Mutating a minibinder against an RNase III domain-containing protein

The target, an RNase III domain-containing protein from unclassified Candidatus Heimdallarchaeota (possibly one domain of it): MTSSFDPSQGWNTLLLNNKLARFGDSIVNFIYNAAVYNVTNELEGVKVWDKCLAQACRNSPLRKFVGTRKNAGDLGDAVEAFVAFSYLKNPTFITEMISILSKSITINKHLLEKDERELCAKAFTDLVIDLCNNLGLNE

The starting design, an 83-residue minibinder: MSEEEDFEHLREEEYEEYYEDEEEYLKRQVKNILEILKNNPDFDPSELEVYYKLAKALFAKHGLEDEFEEFQEEFEELMKERQ

In silico complex, binder last:
């Protein structure tokens, strides 16, 4: 199989792909830090928590395609794989991903000082839901 | 189901997982950022400088400032190309 990941293979197979998740780990870190910078003008250089991504998975249509008996790490990896797939399908969409996160962080800016983990989870929930809508994962 | 109950089922998977130390992890992050930036020509030089600083801050936060030097030339070349 080439670098293109075809949803005709089934979403479960794609969301469990470790190569996609490894690439997606870099993407989620990049777009989150870029989005925080857009809102705060501060460069933090943080790694996104697996639990934030897992919460985003649980709160989106993506959760039902991952399967049962998955821990937070697995759910986080699924989000990373999904983000990576979305990027590979249209690499210029990275700008819109950053924009979606920036808007969510702006709306919930009060959480930056009170609960950054909740803020992060809300931002990625908004992103994953948007990606699900764009890719037809709405059930 | 708790993570402890899943622990028994993950032991064989640990033998097959790739290990990546902190420096290798951060280098992979920056290599992937550079690939993203190269695939997105609409990022202008001021945006590239922000992302350069983000990548540098990532290494600095982990005490790996010297190890970031191998990427500095590639970032500077990319920023020059976009001017």
């Amino acid at each position: 199989m080439t670098s293109s990941f075809d949803p005709s293979q089934g979403w479960n197979t794609l969301l469990l792909n470790n190569k996609l998740a490894r690439f997606g780990d870099s993407i989620v870190n990049f777009i989150y830090n870029a989005a925080v910078y857009n809102v705060t003008n501060e460069l933090e250089g943080v790694k996104v928590w697996d639990k934030c991504l897992a919460q985003a998975c649980r709160n989106s249509p993506l959760r039902k395609f991952v399967g049962t008996r998955k821990n937070a790490g697995d759910l986080g990896d699924a989000v990373e794989a999904f983000v990576a797939f979305s990027y590979l399908k249209n690499p210029t969409f990275i700008t819109e991903m950053i924009s979606i996160l920036s808007k969510s962080i702006t709306i919930n800016k009060h959480l930056l000082e009170k609960d950054e983990r909740e803020l992060c989870a809300k931002a990625f929930t908004d992103l994953v839901i948007d990606l699900c809508n764009n890719l037809g994962l709405n059930e | 189901m708790s993570e402890e109950e899943d622990f028994e089922h993950l032991r064989e998977e640990e033998y097959e997982e790739y290990y990546e130390d902190e420096e290798e992890y951060l280098k992979r992050q920056v290599k992937n950022i550079l690939e993203i930036l190269k695939n997105n020509p609409d990022f202008d030089p001021s945006e590239l400088e922000v992302y350069y600083k983000l990548a540098k801050a990532l290494f600095a936060k982990h005490g790996l400032e010297d190890e970031f030097e191998e990427f500095q030339e590639e970032f500077e070349e990319l920023m020059k190309e976009r001017q």

The site is mostly helical. On the target, a polar stretch formed by R22, D25, S26 and N29 adjoins the largely hydrophobic F23, F30, A34, Y37, Y87 and I94, with a loop from L43 to K47 alongside. The binder faces it with helices 2 and 3 and the loop between them.

Every structure and every change in binding described here comes from computation, not experiment. Each step mutates the working design, the best one so far, and is compared with it.

Step 1. E14→I is predicted to impair binding severely. This binder loop position makes no steady contact with the target as either glutamate or isoleucine, so the contacts do not explain the loss. The starting sequence remains the working design.

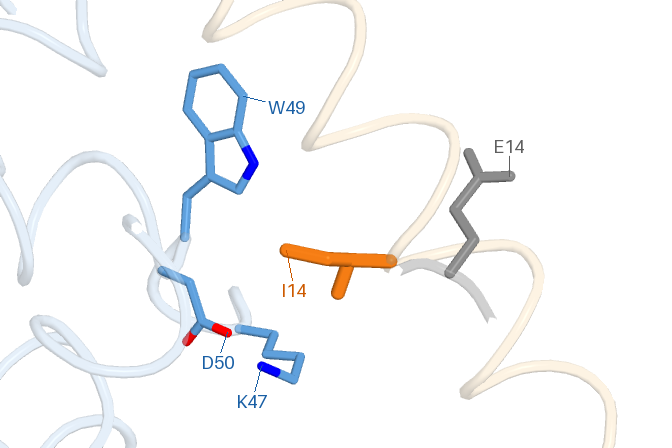
E14→I near target K47, W49 and D50, with the old binder laid onto the new pose; in close-ups the old side chain is gray, the new one orange and target residues blue. Here and below, any dashes link polar atoms that lie close in one sampled model; a bond that most other predictions lack is treated as absent in the text.

Step 2. With N32→G, the modelled interface deteriorates. In binder helix 2, the asparagine rests against target F23 and S26 and hydrogen-bonds to S26, whereas glycine only grazes them. Binder R28 gains a salt bridge to target D25, but this apparently cannot make up for the missing side chain. N32 stays.

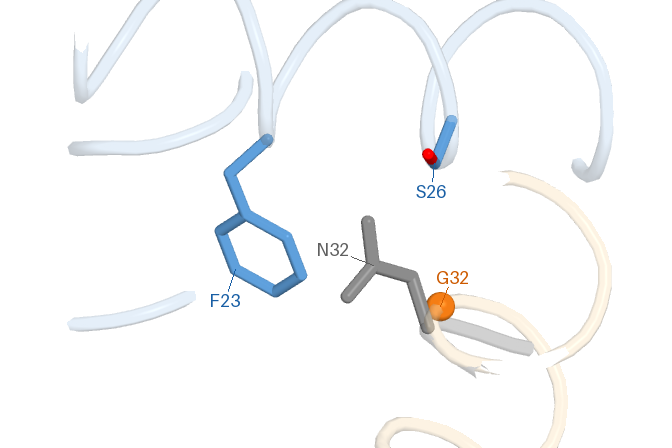
N32→G beside target F23 and S26.

Step 3. Y51→L makes the design much less likely to bind, by the model. The tyrosine in binder helix 3 lies against target F30 and A34, a surface suited to a broad ring. The leucine variant cannot be placed on the target with confidence, so its contacts are unknown, and it is dropped.

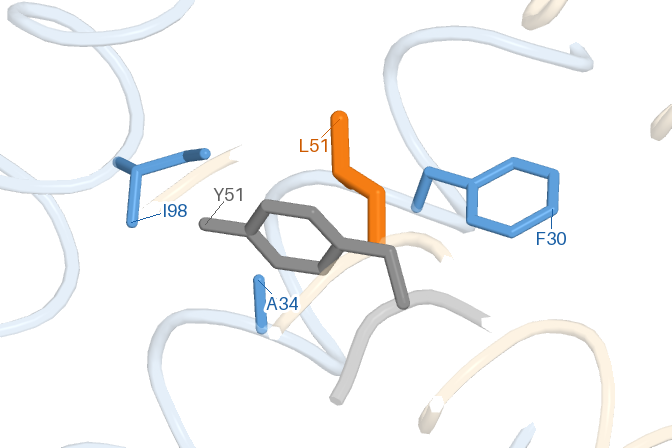
Y51→L with target F30, A34 and I98.

Step 4. Q72→E leaves predicted affinity essentially unchanged. The position is in binder helix 4, and neither side chain has a lasting contact with the target, which may be why the added charge matters little. The working design keeps Q72.

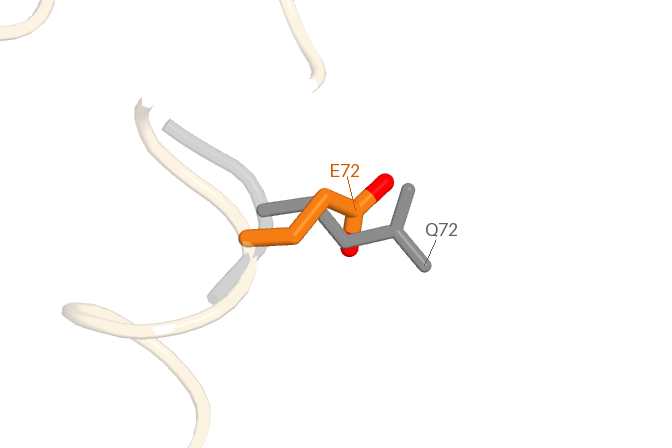
Q72→E, with no target residue close enough to be drawn.

Step 5. Predicted affinity is lower with I36→V. From binder helix 2, isoleucine reaches target F30, Y87 and I94. Valine, one carbon shorter, keeps Y87 and I94 but loses F30, and probably fills this hydrophobic patch less completely. I36 is retained.

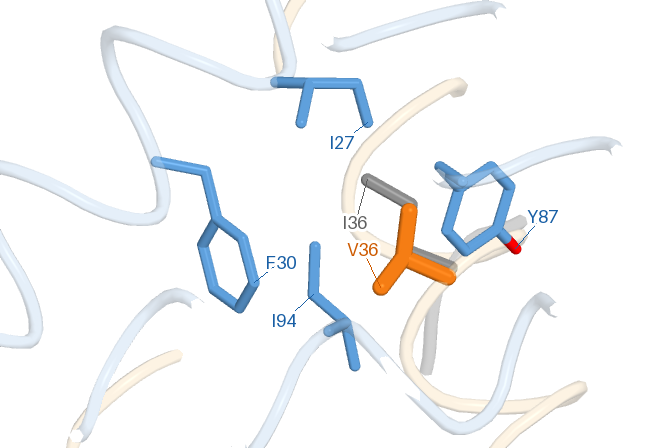
I36→V among target I27, F30, Y87 and I94.

Step 6. Y51→M is predicted to impair binding. Methionine still meets target A34 but gives up the tyrosine's contact with F30. Together with the leucine result, this suggests that hydrophobicity alone is insufficient and that the aromatic ring matters. The tyrosine stays.

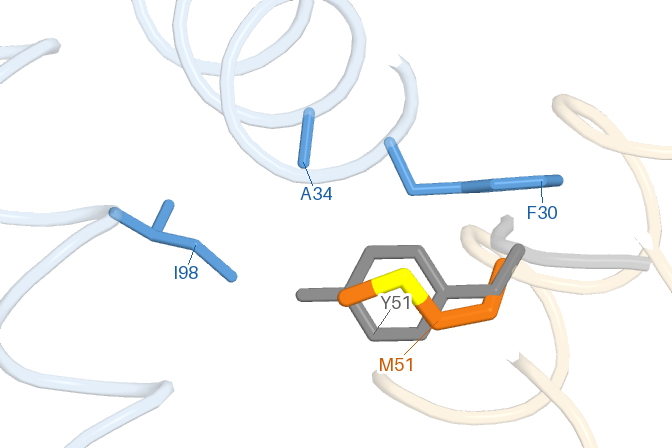
Y51→M with target F30, A34 and I98.

Step 7. M1→V and Y25→N together leave predicted affinity far lower. Binder position 1 has no steady target contact before or after. Y25, in helix 2, hydrogen-bonds to target D25 and N29 and leans on D25 and K47, while asparagine merely brushes K47.

The salt bridge from binder E20 to target R22 and the hydrogen bond from binder Q29 to target S26 also go. In exchange, binder R28 pairs with target D25 and binder N40 bonds to the backbone of target T92. Losing the tyrosine is the likelier cause, though the pair is not separated. Neither mutation is kept.

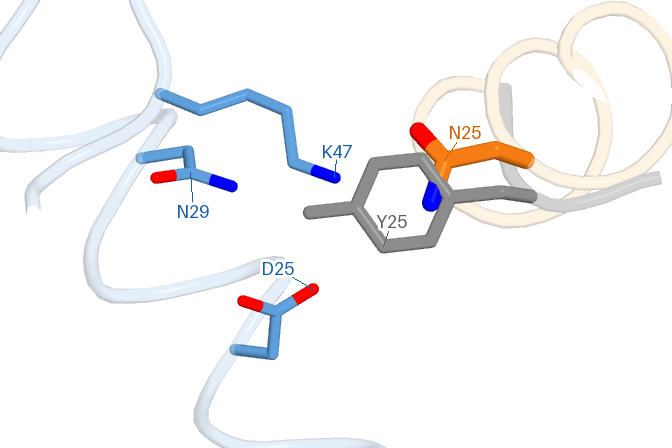
Y25→N with target D25, N29 and K47.

Step 8. The modelled interface deteriorates sharply with V50→F. Valine in binder helix 3 sits against target Y37, and phenylalanine touches L43 as well. However, the binder shifts, and its N39 loses a hydrogen bond to target Y87. The ring may be too bulky for the original fit, and V50 remains.

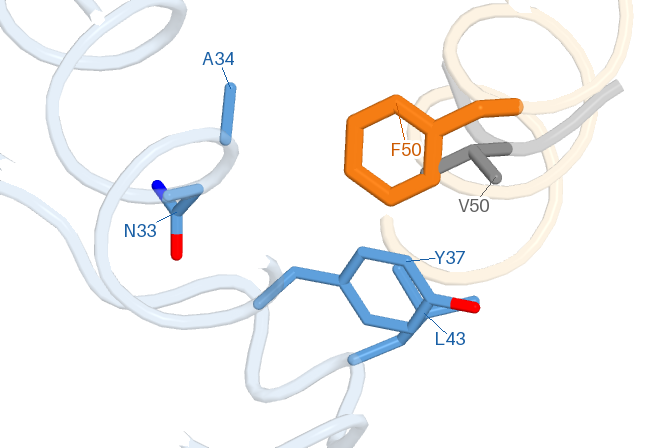
V50→F near target N33, A34, Y37 and L43.

Step 9. R28→N makes binding less likely, by the model. Despite their like charges, this arginine in binder helix 2 lies along target R22 and hydrogen-bonds to its backbone. The shorter asparagine hardly reaches target R22 or S26, and binder E20 loses its salt bridge to R22. Arginine's reach seems to outweigh the repulsion, and it stays.

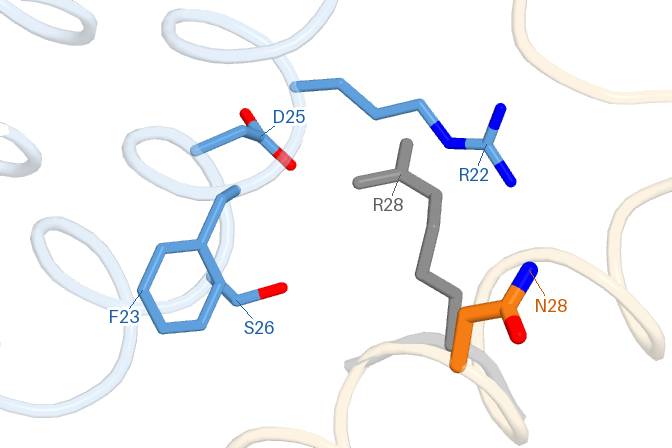
R28→N with target R22, F23, D25 and S26.

Step 10. For K53→M, predicted affinity is lower. Both side chains extend from binder helix 3 to rest on target L43, although the binder shifts with methionine. That shared contact offers no clear explanation, and the lysine is kept.

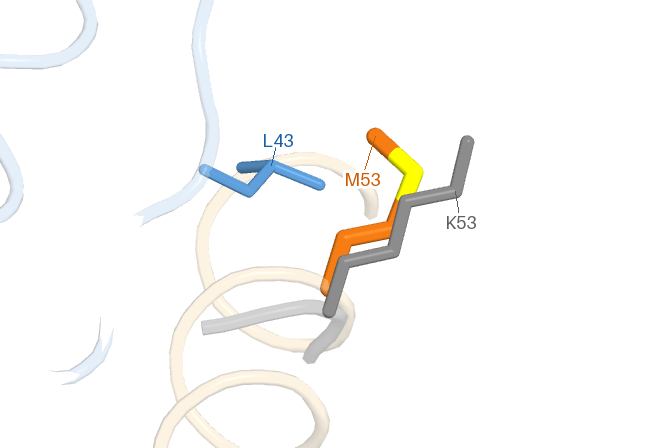
K53→M beside target L43.

Step 11. E35→Y makes little difference to predicted binding. Glutamate in binder helix 2 only skims target F23 and Y87. Tyrosine settles against target F23 and M1 and hydrogen-bonds to the M1 backbone. Meanwhile, binder N39 and N40 lose their hydrogen bonds to target Y87 and the P91 backbone, respectively. Gains and losses may cancel, and the mutation is not adopted.

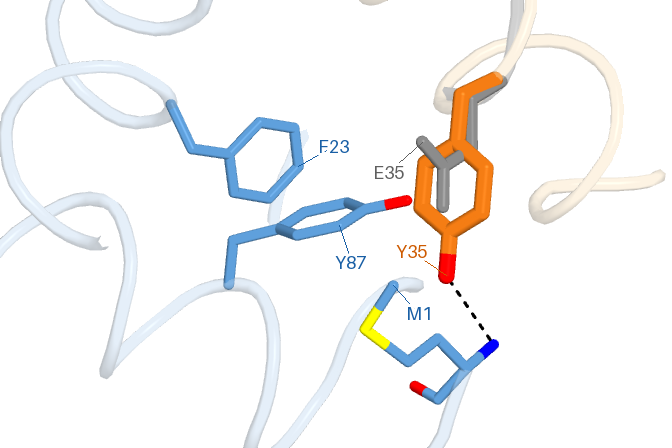
E35→Y with target M1, F23 and Y87.

Step 12. With N40→T, the modelled interface is about as good as before. This binder loop residue trades its hydrogen bond to the backbone of target P91 for contact with I94, and binder F43 gains contact with target I98. It looks like an even exchange, and the working design retains N40.

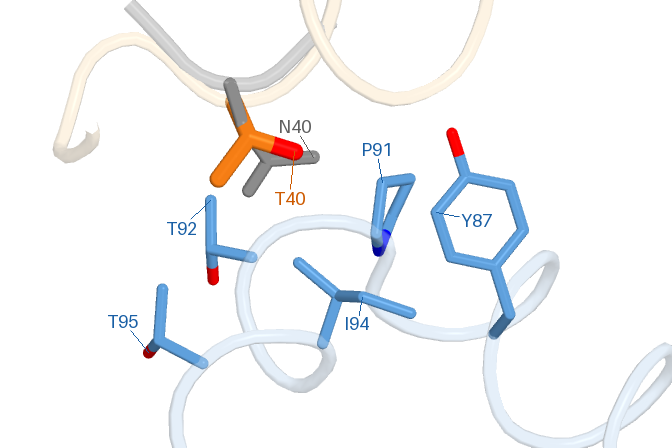
N40→T near target Y87, P91, T92, I94 and T95.

Step 13. R28→L is predicted to impair binding. Leucine makes only glancing contact with target S26. As with asparagine, arginine's hold on target R22 is lost, along with the salt bridge from binder E20. A shorter side chain, polar or not, seems unable to replace R28, which stays.

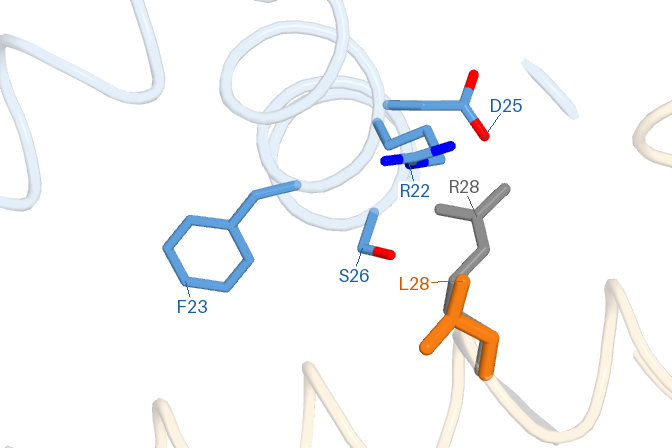
R28→L with target R22, F23, D25 and S26.

Step 14. Q29→L lowers predicted affinity. Glutamine in binder helix 2 hydrogen-bonds to target D25, S26 and N29, whereas leucine simply lies against S26. The binder shifts, and its R28 no longer rests on target R22. Leucine appears to give up the polar bonds without covering any new surface, so it is discarded.

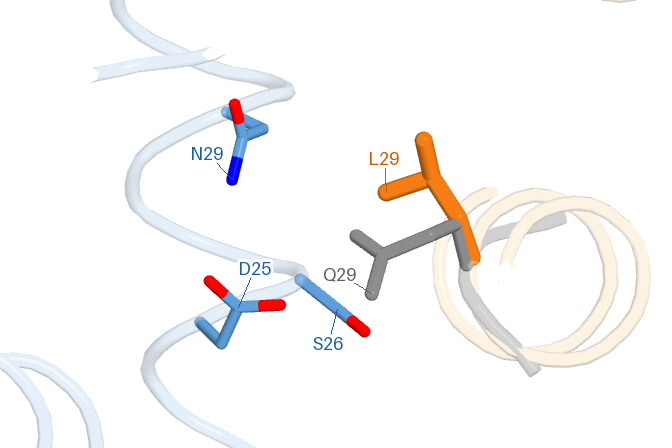
Q29→L with target D25, S26 and N29.

Step 15. After F43→Y, the design is far less likely to bind, by the model. Phenylalanine in the binder loop nestles against target I94 and T95, but tyrosine meets F30 and I98 instead, and the binder moves.

Binder I33, I36 and N40 gain contacts with target S26, F23 and I94, respectively, while binder Y25, I36 and Y51 lose their packing against target D25, F30 and A34. The added hydroxyl may be hard to accommodate in this largely nonpolar spot. F43 is retained.

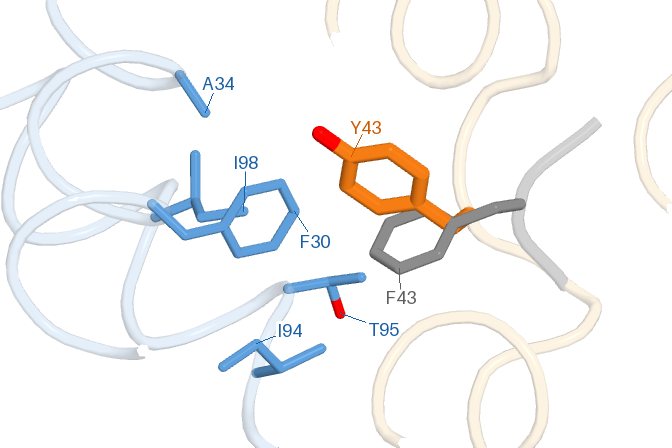
F43→Y among target F30, A34, I94, T95 and I98.

Step 16. N32→Q is predicted to impair binding greatly. Glutamine still touches target F23 and S26 but lacks the hydrogen bond to S26, which now bonds to binder R28. Glycine lacks that bond too, suggesting that the position needs a polar group at asparagine's exact reach. N32 stays.

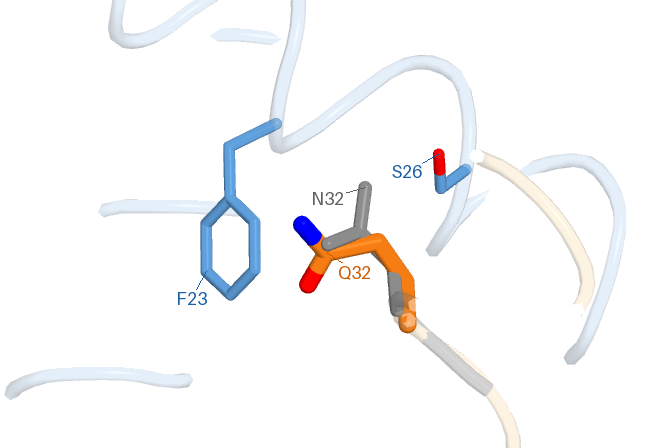
N32→Q beside target F23 and S26.

Step 17. With I33→V and E35→F, both in binder helix 2, the modelled interface improves. Valine keeps isoleucine's contact with target F30, and phenylalanine lies against target F23, which glutamate hardly met. The binder shifts, its F43 gains target I98, and its N39 and N40 lose their hydrogen bonds to target Y87 and the P91 backbone.

Aromatic contact with F23 may help, but tyrosine makes it too with no net gain, and neither mutation is tried alone. Both enter the working design.

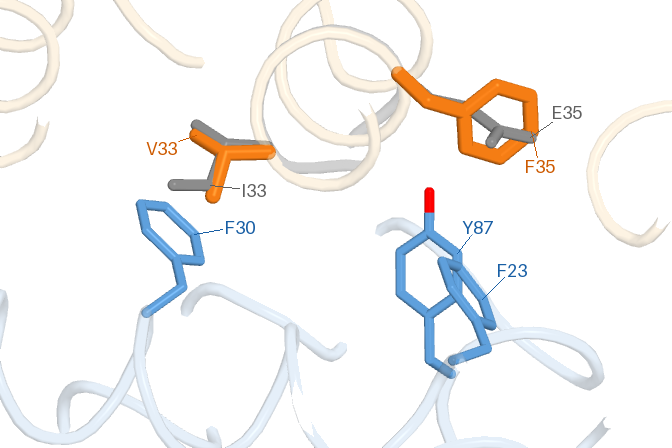
I33→V and E35→F with target F23, F30 and Y87.

Step 18. Q29→Y raises predicted affinity further. Glutamine's hydrogen bonds give way to a ring spread across target S26, N29 and F30. The binder shifts again, losing the salt bridge from its E20 to target R22 and the contact from its I36 to target F30. Unlike leucine, tyrosine reaches N29 and F30, and this wider coverage plausibly repays the lost bonds. The mutation is carried forward.

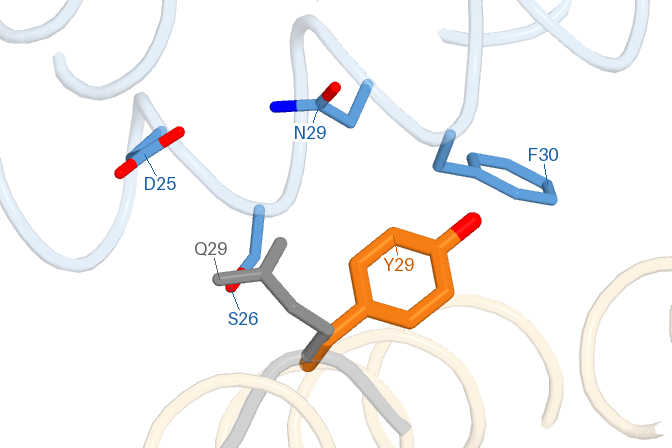
Q29→Y with target D25, S26, N29 and F30.

The best design overall combines Q29→Y, I33→V and E35→F. Its interface is modelled with confidence, and it is predicted to bind far better than the start.

The final design: MSEEEDFEHLREEEYEEYYEDEEEYLKRYVKNVLFILKNNPDFDPSELEVYYKLAKALFAKHGLEDEFEEFQEEFEELMKERQ

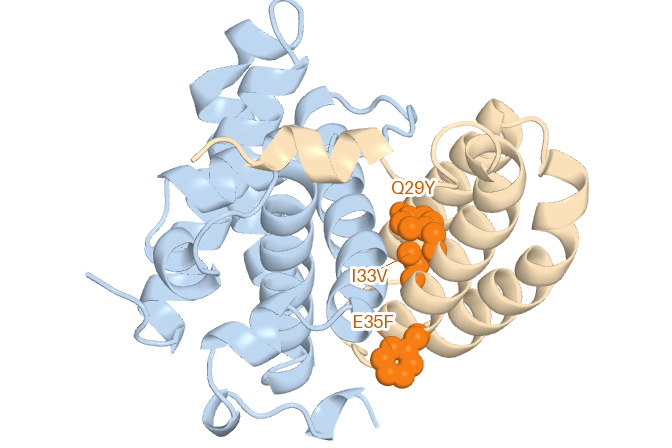
The whole final complex, with the target pale blue, the binder pale orange and the side chains that differ from the start as orange spheres.

The predictions favor a binder that covers the target's hydrophobic surface closely. Target F30 is central, met by the aromatic Y29 and Y51 and the aliphatic V33 and L37 of the binder. Phenylalanine suits binder position 43, against target I94, T95 and I98, and isoleucine suits position 36, against Y87 and I94. Binder F35 covers target F23, though its benefit is seen only together with V33. In helix 3, the model prefers a compact V50 against target Y37 and lysine at 53 against L43.

On the polar side, the predictions favor binder N32 bonding to target S26 and, less certainly, binder Y25 bonding to target D25 and N29. Arginine is preferred at binder position 28 in the starting design, although in the final one it only sits near the like-charged target R22.

The changes to avoid, by the model, are replacing the ring at binder position 51 with an aliphatic chain, adding a ring at 50 or a hydroxyl at 43, shortening 28 or 36, changing the length of 32, and placing leucine at 29. Even a position without steady contact, such as 14, cannot be assumed free to change.